Refining an antibody Fv against mitochondrial thioredoxin

The target is a mitochondrial thioredoxin from Endopterygota, a small redox protein with a pair of active-site cysteines. Its sequence is: MSITNAFSCLCFVCVQVINSDNPVIVNFHAEWCDPCKILTPKMLELLENSDEIDVAIIDVETNLDLVETFEVKAVPAVLAFRNGVVVDKFIGLVDANSIETLIDKLKRKQQQKQ

The binder is an antibody Fv with a heavy chain (HC) and a light chain (LC), starting as: VH: EVKLEESGGGLVQPGGSMKLSCAASGFPFSKNWMDWVRQSPEKGLEWVAEIGSKVKNYAIHYAESVKGRFTVSRDDSKSSVYLQMNSLRAEDTGIYYCSGGLKRYWGQGTLVTVSA VL: QVVLTQSPGIMSASPGEKVTITCSASSSLQNLYWFQQKPGTSPKLWIYSTIGLMSGVPARFRGSGSGTSYSLTISRMEAEDAATYYCQQDYDHRWTFGGGTKLEIK

Folding the sequences together gives this model.
């Protein structure tokens, strides 16, 4: 289930995901990806005032090992991590409802721990 | 400039063997999974095999129609991917392409003809 | 294995005409790809992630769809758009292609 144990390299994103007490949403994008220009700003808007969810934005062209590891077959892509484990994954353009549902799901699980 | 170049095709009899090569340049080959796709007038485009990079431990997947007969491999030091084809059948006739870079890069193809 | 069914197999369109090519999947997909191929050339990735136009693809092209139903639309046909178009998916590592739609200019 956990793919974070495949992070043997000391990359900044790997460390952020592994060490965060918050769930982390990771957005994979590319400069040539026009749908990414829609998704990324919308996702950041939805998370603007949240201190319960961390966000990382990853350019696929400079992070090919992560692309391969997580089988990011297309951009845009969104992965959600909790405690270093992938708990959700969307490949391709997803609508705002899907991202809002993911955010709500991550927040509810965090609150239930307390 | 990204370049993929297939080679090794030609005429072969049913039951024979052939090895295709695909040489890559202009992109980080060793960090990309690579795919083989073939095309014939009868079947159109048909995916054949995929091989992952080192971080996926070079994981391999085959189309059911070629499993057990074809072997995909790669040599990252030569930026090359290979397709060993054994027990060839007439149905394997077609143009064979390699592809990489999230489907963005394709070679021009090499023709394989399996005919008695 | 996911089966992709394209319709129509062959069609003709006059310059300026709206063209729609469909692709249906035997099971639900998260996204779909479209390739353009002209005679004597390799396939070109044309539309990725269902709606994303590759660099150099004219804005008259549009991809759409979700679940099991997908479309490629050309708002106004031009002579250079004559080609064969293939839909493609790679769910579960295995690529499957539609049978292709040959688009001809009248």
């Amino acid at each position: 289930m956990s793919i974070t144990n495949a992070f043997s390299c000391l990359c900044f994103v790997c460390v952020q995901v592994i060490n965060s007490d918050n769930p982390v949403i990771v957005n994979f994008h590319a400069e040539w990806c026009d749908p990414c220009k829609i998704l990324t700003p919308k996702m950041l808007e939805l998370l603007e005032n949240s201190d319960e969810i961390d966000v990382a934005i990853i350019d696929v062209e400079t992070n090919l090992d992560l692309v391969e590891t997580f089988e990011v077959k297309a951009v845009p892509a969104v992965l959600a991590f909790r405690n270093g484990v992938v708990v959700d994954k969307f490949i391709g353009l997803v609508d705002a409802n899907s991202i809002e549902t993911l955010i709500d799901k991550l927040k509810r699980k965090q609150q239930q721990k307390q | 400039e990204v370049k993929l170049e297939e080679s090794g095709g030609g005429l072969v009899q049913p039951g024979g063997s052939m090895k295709l090569s695909c040489a890559a340049s202009g992109f980080p080959f060793s960090k990309n999974w690579m795919d083989w796709v073939r095309q014939s007038p009868e079947k159109g485009l048909e995916w054949v095999a995929e091989i992952g990079s080192k971080v996926k431990n070079y994981a391999i997947h085959y189309a059911e129609s070629v499993k057990g007969r074809f072997t995909v491999s790669r040599d990252d030091s030569k930026s090359s991917v290979y397709l060993q084809m054994n027990s060839l059948r007439a149905e394997d006739t077609g143009i064979y392409y390699c592809s990489g870079g999230l489907k963005r890069y394709w070679g021009q193809g090499t023709l394989v003809t399996v005919s008695a | 294995q996911v089966v992709l069914t394209q319709s129509p197999g062959i069609m003709s369109a006059s310059p300026g005409e709206k063209v729609t090519i469909t692709c249906s999947a035997s099971s639900s997909l998260q996204n779909l790809y479209w390739f353009q191929q002209k005679p004597g050339t390799s396939p070109k990735l044309w539309i990725y992630s269902t709606i994303g136009l590759m660099s150099g693809v004219p804005a008259r092209f549009r991809g759409s769809g979700s679940g099991t139903s997908y479309s490629l639309t050309i708002s106004r046909m031009e002579a250079e758009d004559a080609a064969t178009y293939y839909c493609q998916q790679d769910y579960d590592h295995r690529w499957t292609f539609g049978g292709g739609t040959k688009l001809e200019i009248k």

Numbering runs sequentially along each chain. Binder residues carry HC or LC, and unprefixed residues belong to the target. The site includes Trp32 through Pro35, an acidic stretch holding Asp65, Glu68 and Glu71, the loop from Lys73 to Pro76, and the segment from Lys89 to Val94. Initially, the HC covers the acidic stretch, the LC makes hydrogen bonds mostly to target backbone, and both reach Trp32 and Lys73. All structures and outcomes here are computed, not measured.

Step 1 combines HC G52K with LC Y33F, and the modelled interface improves. HC Lys52 rests against Glu68, which the glycine only grazed. LC Phe33 stays against Ala74 but lacks the hydroxyl that bonded to the Lys73 backbone. LC Asp90 gains a backbone hydrogen bond with Lys73, while the HC Glu50 salt bridge to Lys73 and contacts with Thr69 and Glu71 lapse. Both changes are carried forward, though this step cannot divide the credit.

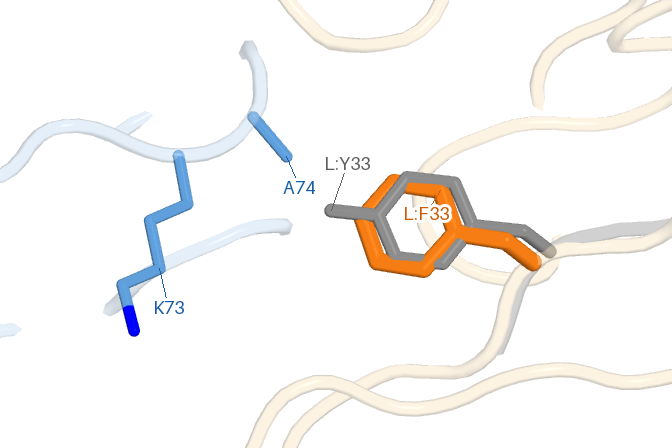
LC Y33F beside Lys73 and Ala74, with the old side chain gray, the new one orange and target residues blue. The close-ups each come from a single predicted structure, whose polar contacts are dashed; the text follows the consensus of the predictions, so the two can differ.

Step 2 makes LC D90E, which is superior by the score and is kept. The aspartate's backbone hydrogen bond with Lys73 gives way to a salt bridge, plausibly because an extra methylene brings the carboxylate within reach. HC Glu50 also regains its bridge, and these acids may offset the positive charge of HC Lys52, now close to Lys73.

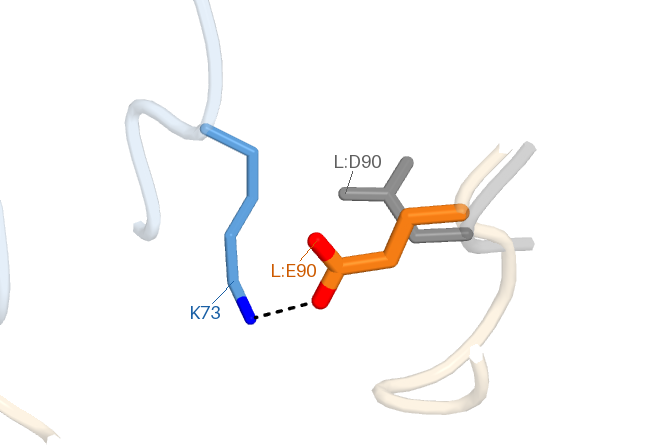
LC D90E next to Lys73.

Step 3 pairs HC K31T with LC S49N, and the modelled interface deteriorates sharply. In the running best, HC Lys31 lies against Leu64 and forms a salt bridge with Asp65, while LC Ser49 bonds to the Val75 backbone. The variant cannot be placed reliably, so lost charge pairing and crowding by asparagine are only possible explanations. Neither change stays.

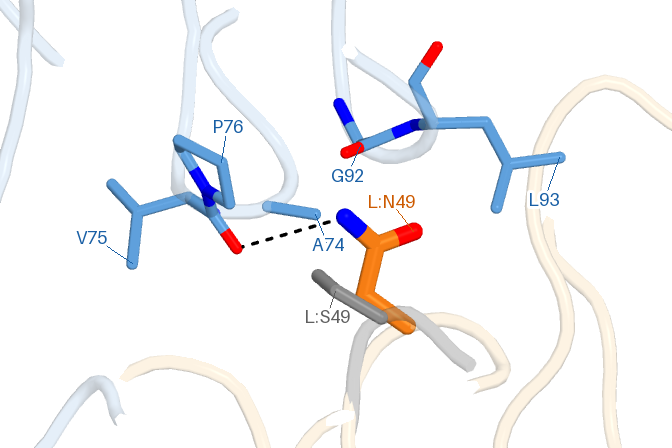
LC S49N among Ala74, Val75, Pro76, Gly92 and Leu93.

Step 4, HC R104H, is far inferior by the score and is dropped. HC Arg104, in the third heavy-chain loop, leans on Trp32 and pairs with Glu61. A shorter, mostly neutral histidine would probably struggle to do both, although the variant's structure is too uncertain to show this.

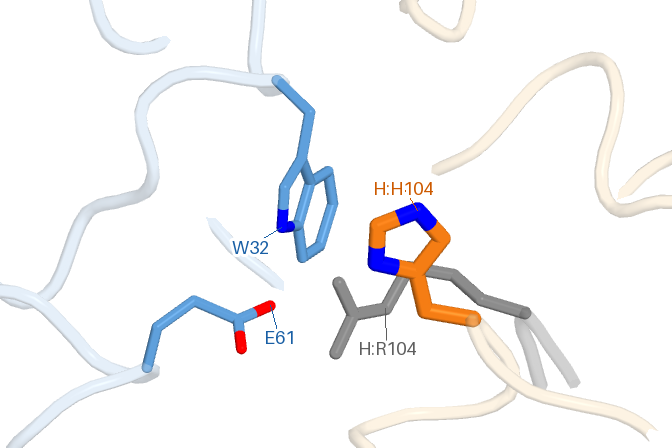
HC R104H with Trp32 and Glu61.

Step 5 introduces HC K52R and LC E90D; the modelled interface deteriorates, and the running best stands. HC Arg52 keeps a salt bridge to Glu68, bonds to its backbone and also pairs with Glu71. Meanwhile, Lys73 loses its bridges to LC Glu90 and HC Glu50. The added pairing on the acidic stretch apparently does not compensate.

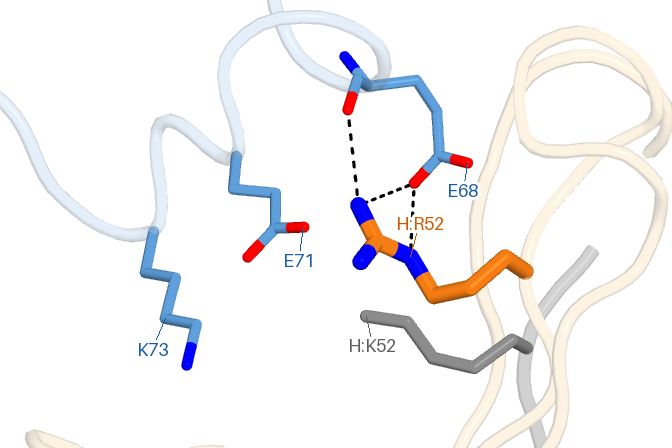
HC K52R near Glu68, Glu71 and Lys73.

Step 6 tries HC N32S with LC E90Q, a pair that is inferior by the score and is set aside. HC position 32 only brushes Leu64 and Glu68 either way. LC Gln90 still touches Lys73 but cannot form a salt bridge, and the HC Glu50 bridge goes too. Glutamine is about the size of glutamate, so missing charge is the likelier cause.

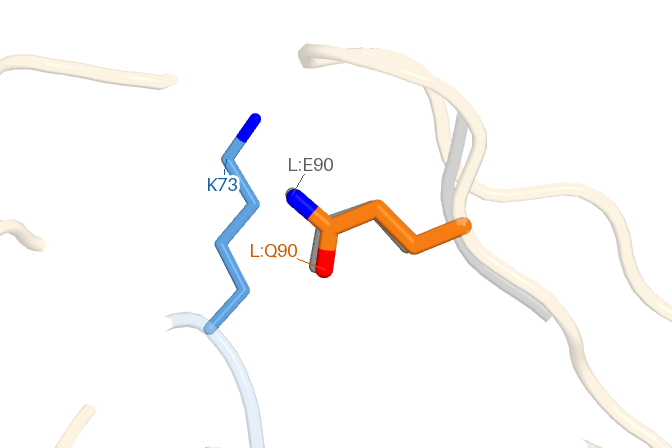
LC E90Q beside Lys73.

Step 7, LC Q30S, leaves the score essentially level. LC Gln30, in the first light-chain loop, skims Lys89 and Ile91, whereas serine bonds to the Ile91 backbone. A new hydrogen bond may bring little when it merely replaces one to water. The running best keeps glutamine.

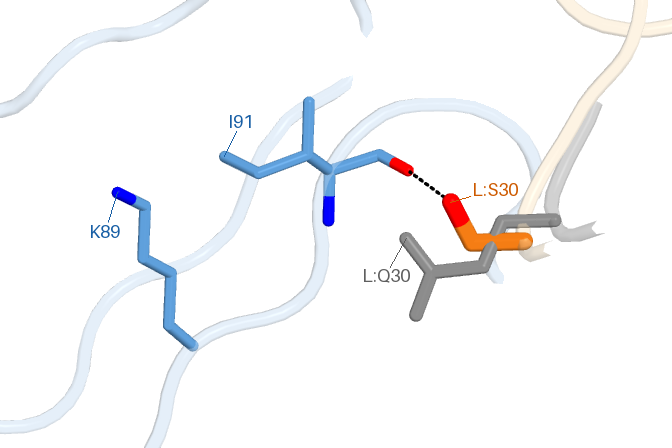
LC Q30S alongside Lys89 and Ile91.

With HC K56R and LC E90G in step 8, the modelled interface deteriorates greatly, and both are discarded. HC Arg56 reproduces the lysine's contacts with Glu68, Thr69 and Glu71. LC Gly90, however, gives up the salt bridge and nearly all contact with Lys73. That points toward the glycine, without clearing the arginine.

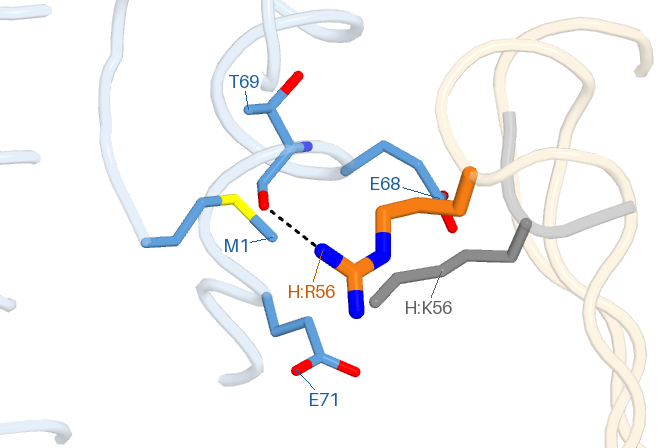
HC K56R with Glu68, Thr69 and Glu71.

Step 9 makes HC E50R, which is far inferior by the score and is not retained. HC Glu50, in the second heavy-chain loop, forms a salt bridge with Lys73. No dependable arrangement emerges for the variant, but a bulky positive group facing that lysine would be expected to repel it.

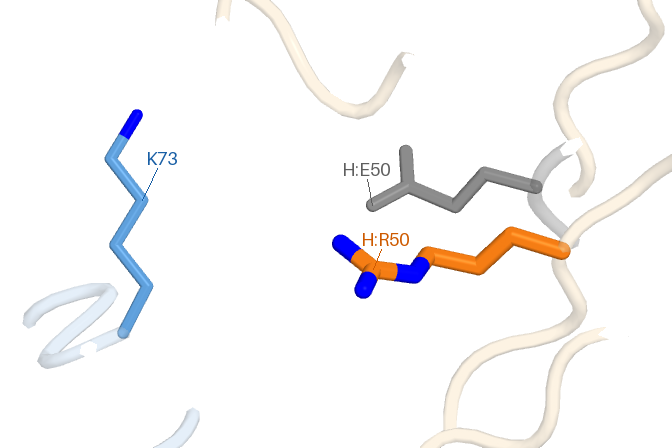
HC E50R and Lys73.

Step 10 applies LC F33Y, and the modelled interface deteriorates. Tyrosine recovers its hydrogen bond to the Lys73 backbone but loses the ring's packing against Ala74. Perhaps the hydroxyl costs more to accommodate than its bond repays. This isolates one change from step 1 and supports LC Phe33, which stays, at least in the present background.

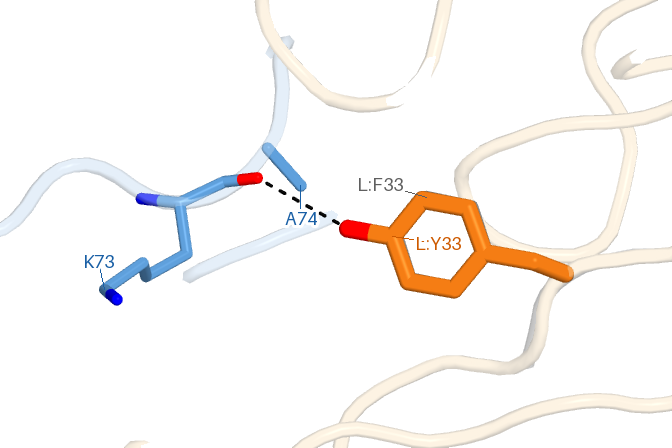
LC F33Y beside Lys73 and Ala74.

In step 11, HC S53L makes the modelled interface deteriorate markedly. HC Ser53 holds Glu68 through backbone and side-chain hydrogen bonds, whereas leucine only presses against it. Nearby, HC Val55 loses its packing with Asp65 and HC Lys56 with Glu71, suggesting that the added bulk disturbs the loop. Serine remains.

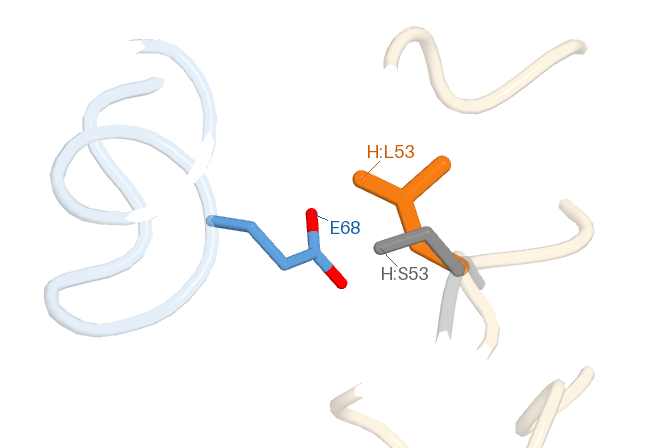
HC S53L next to Glu68.

Step 12 joins HC R104S to LC Y48R, and the result is far inferior by the score. The changes remove the arginine that meets Trp32 and Glu61, and a framework tyrosine that covers Trp32, Cys33 and Val75 and bonds to the backbone of Trp32 and Asp34. With no trustworthy placement for the variant, the blame cannot be divided. Both are dropped.

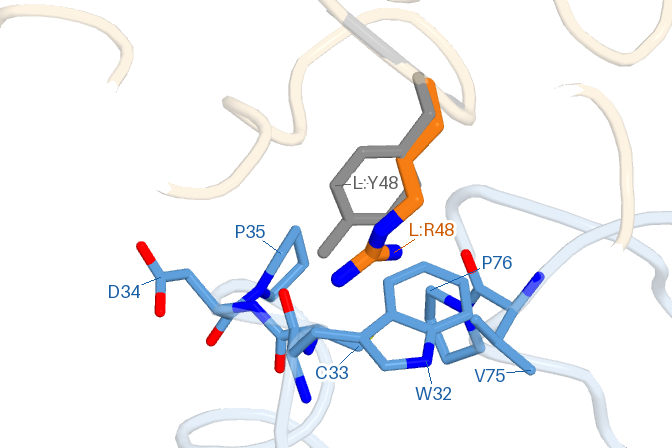
LC Y48R near Trp32, Cys33, Asp34, Pro35 and Val75, with the variant laid onto the earlier design's pose.

Step 13 is HC K56L, and the modelled interface deteriorates severely, so lysine stays. HC Lys56 lies along Glu68, bonds to the Thr69 backbone and pairs with Glu71. Leucine can supply neither polar interaction through its side chain, a likely explanation, although the variant's own contacts remain unresolved.

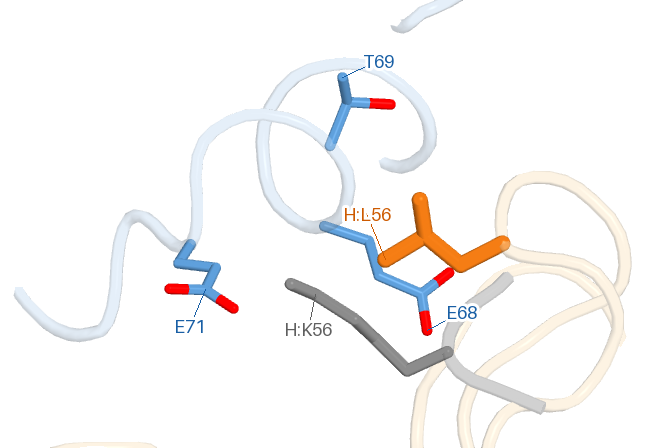
HC K56L among Glu68, Thr69 and Glu71.

Step 14 brings HC K103E and LC W95M, which together are superior by the score and enter the running best. HC Lys103 hardly reached Lys73, while HC Glu103 settles against Trp32. Its neighbour HC Leu102 gains nonpolar contacts with Val60, Val67 and Ala74, although HC Trp33, HC Lys52 and HC Arg104 each lose some packing. LC position 95 has no lasting target contact before or after. The gain may come from reseating the third heavy-chain loop, which either change could cause.

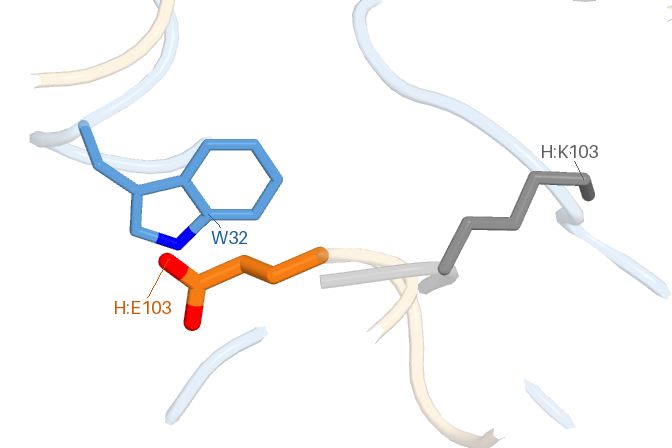
HC K103E beside Trp32, with the earlier binder laid onto the variant's pose.

Under HC E103K and LC E90D in step 15, the modelled interface deteriorates. HC Lys103 leaves Trp32 for a hydrogen bond to the Lys73 backbone, HC Leu102 loses its new contacts, and LC Asp90 touches Lys73 without a salt bridge. LC Met95 is still present, so it seems insufficient to hold the new packing. Either reversal could explain the decline, and both glutamates stay.

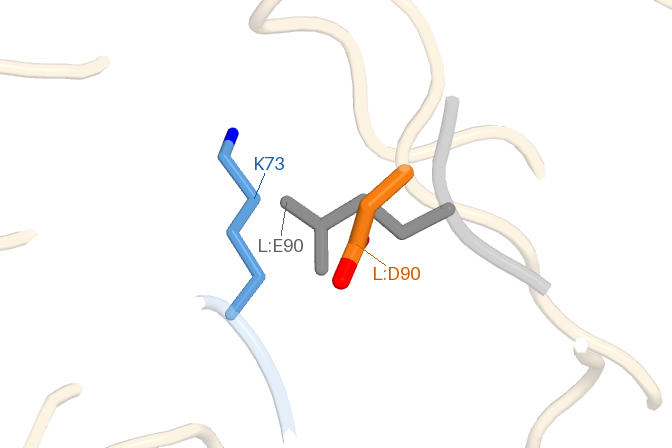
LC E90D next to Lys73.

Step 16 makes LC Y48F, and the modelled interface improves. By this stage LC Tyr48 rests on Trp32 and Cys33 without its earlier hydrogen bonds. Phenylalanine keeps those contacts and adds Pro35, while LC Ser49 gains Gly92 and LC Ile51 shifts from Leu93 to Val94. Some HC packing with Asp65 and Trp32 is lost. Removing an unused hydroxyl plausibly suits this largely nonpolar patch, and the change is kept.

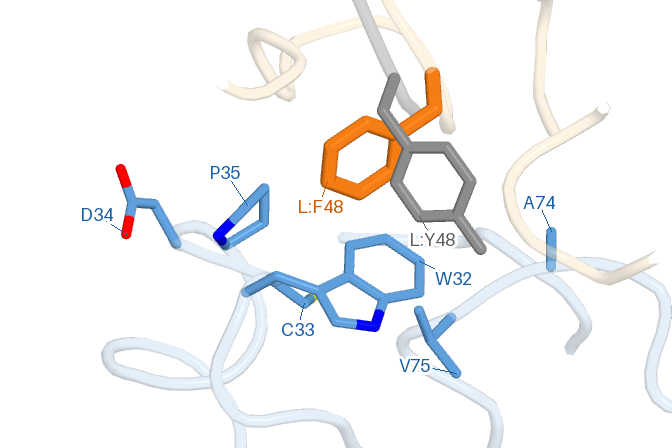
LC Y48F with Trp32, Cys33, Asp34, Pro35, Ala74 and Val75.

Step 17 combines HC E103Q and LC S49T, and is far inferior by the score. HC Gln103 loses steady contact with Trp32, and HC Leu102 again withdraws from Val60, Val67 and Ala74. LC Thr49 touches Ala74, Val75 and Gly92 but lacks the serine's bond to the Val75 backbone. Either loss could matter, and neither change is adopted.

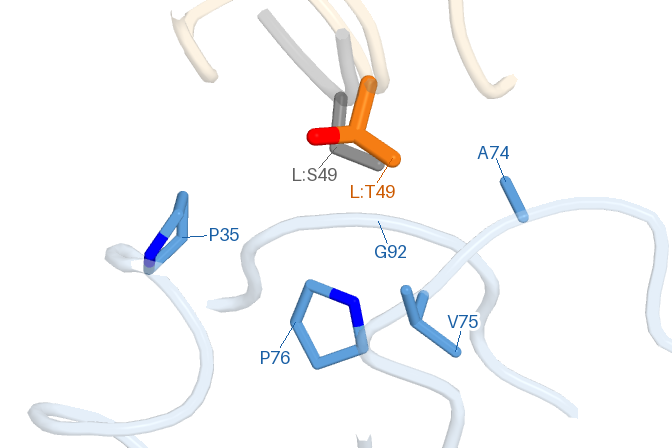
LC S49T among Pro35, Ala74, Val75, Pro76 and Gly92.

The best design overall comes from step 16 and carries HC G52K and K103E with LC Y33F, Y48F, D90E and W95M. It is far superior to the start by the score, and its interface is confidently predicted. Its sequence is: VH: EVKLEESGGGLVQPGGSMKLSCAASGFPFSKNWMDWVRQSPEKGLEWVAEIKSKVKNYAIHYAESVKGRFTVSRDDSKSSVYLQMNSLRAEDTGIYYCSGGLERYWGQGTLVTVSA VL: QVVLTQSPGIMSASPGEKVTITCSASSSLQNLFWFQQKPGTSPKLWIFSTIGLMSGVPARFRGSGSGTSYSLTISRMEAEDAATYYCQQEYDHRMTFGGGTKLEIK

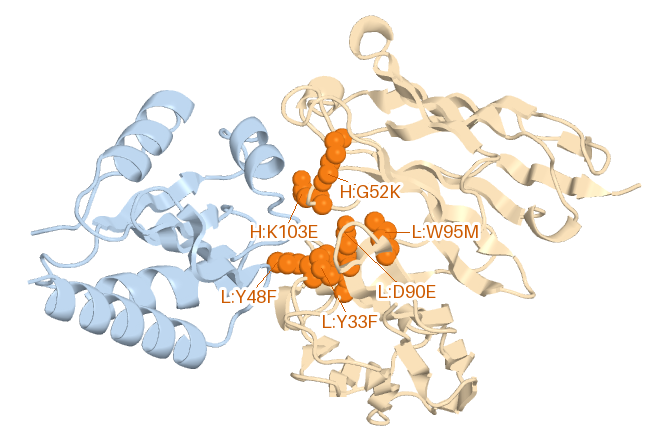
The whole final complex, with the target pale blue, the binder pale orange and side chains that differ from the start as orange spheres.

The predictions favor a binder that meets Lys73 with acids, at HC Glu50 and LC Glu90. At the latter, glutamate beats aspartate in a direct comparison, and paired changes suggest that its charge matters too. Along the acidic stretch, they favor a small hydrogen-bonding HC Ser53 at Glu68 and a positive HC Lys56 at Glu71. HC Lys31 and HC Lys52 also face this stretch, though neither is tested alone.

On the nonpolar surfaces, the predictions favor rings without hydroxyls: LC Phe33 on Ala74, and LC Phe48 on Trp32, Cys33 and Pro35. Less direct evidence supports HC Glu103 beside Trp32, HC Leu102 against Val60, Val67 and Ala74, and a small LC Ser49 at the Val75 backbone. Arginine is preferred at HC position 104 where tested, although it ends up bonding to the Lys73 backbone instead of pairing with Glu61. The changes to avoid are reversing or removing the negative charges around Lys73, placing leucine at HC position 53 or 56, and trading away HC Arg104.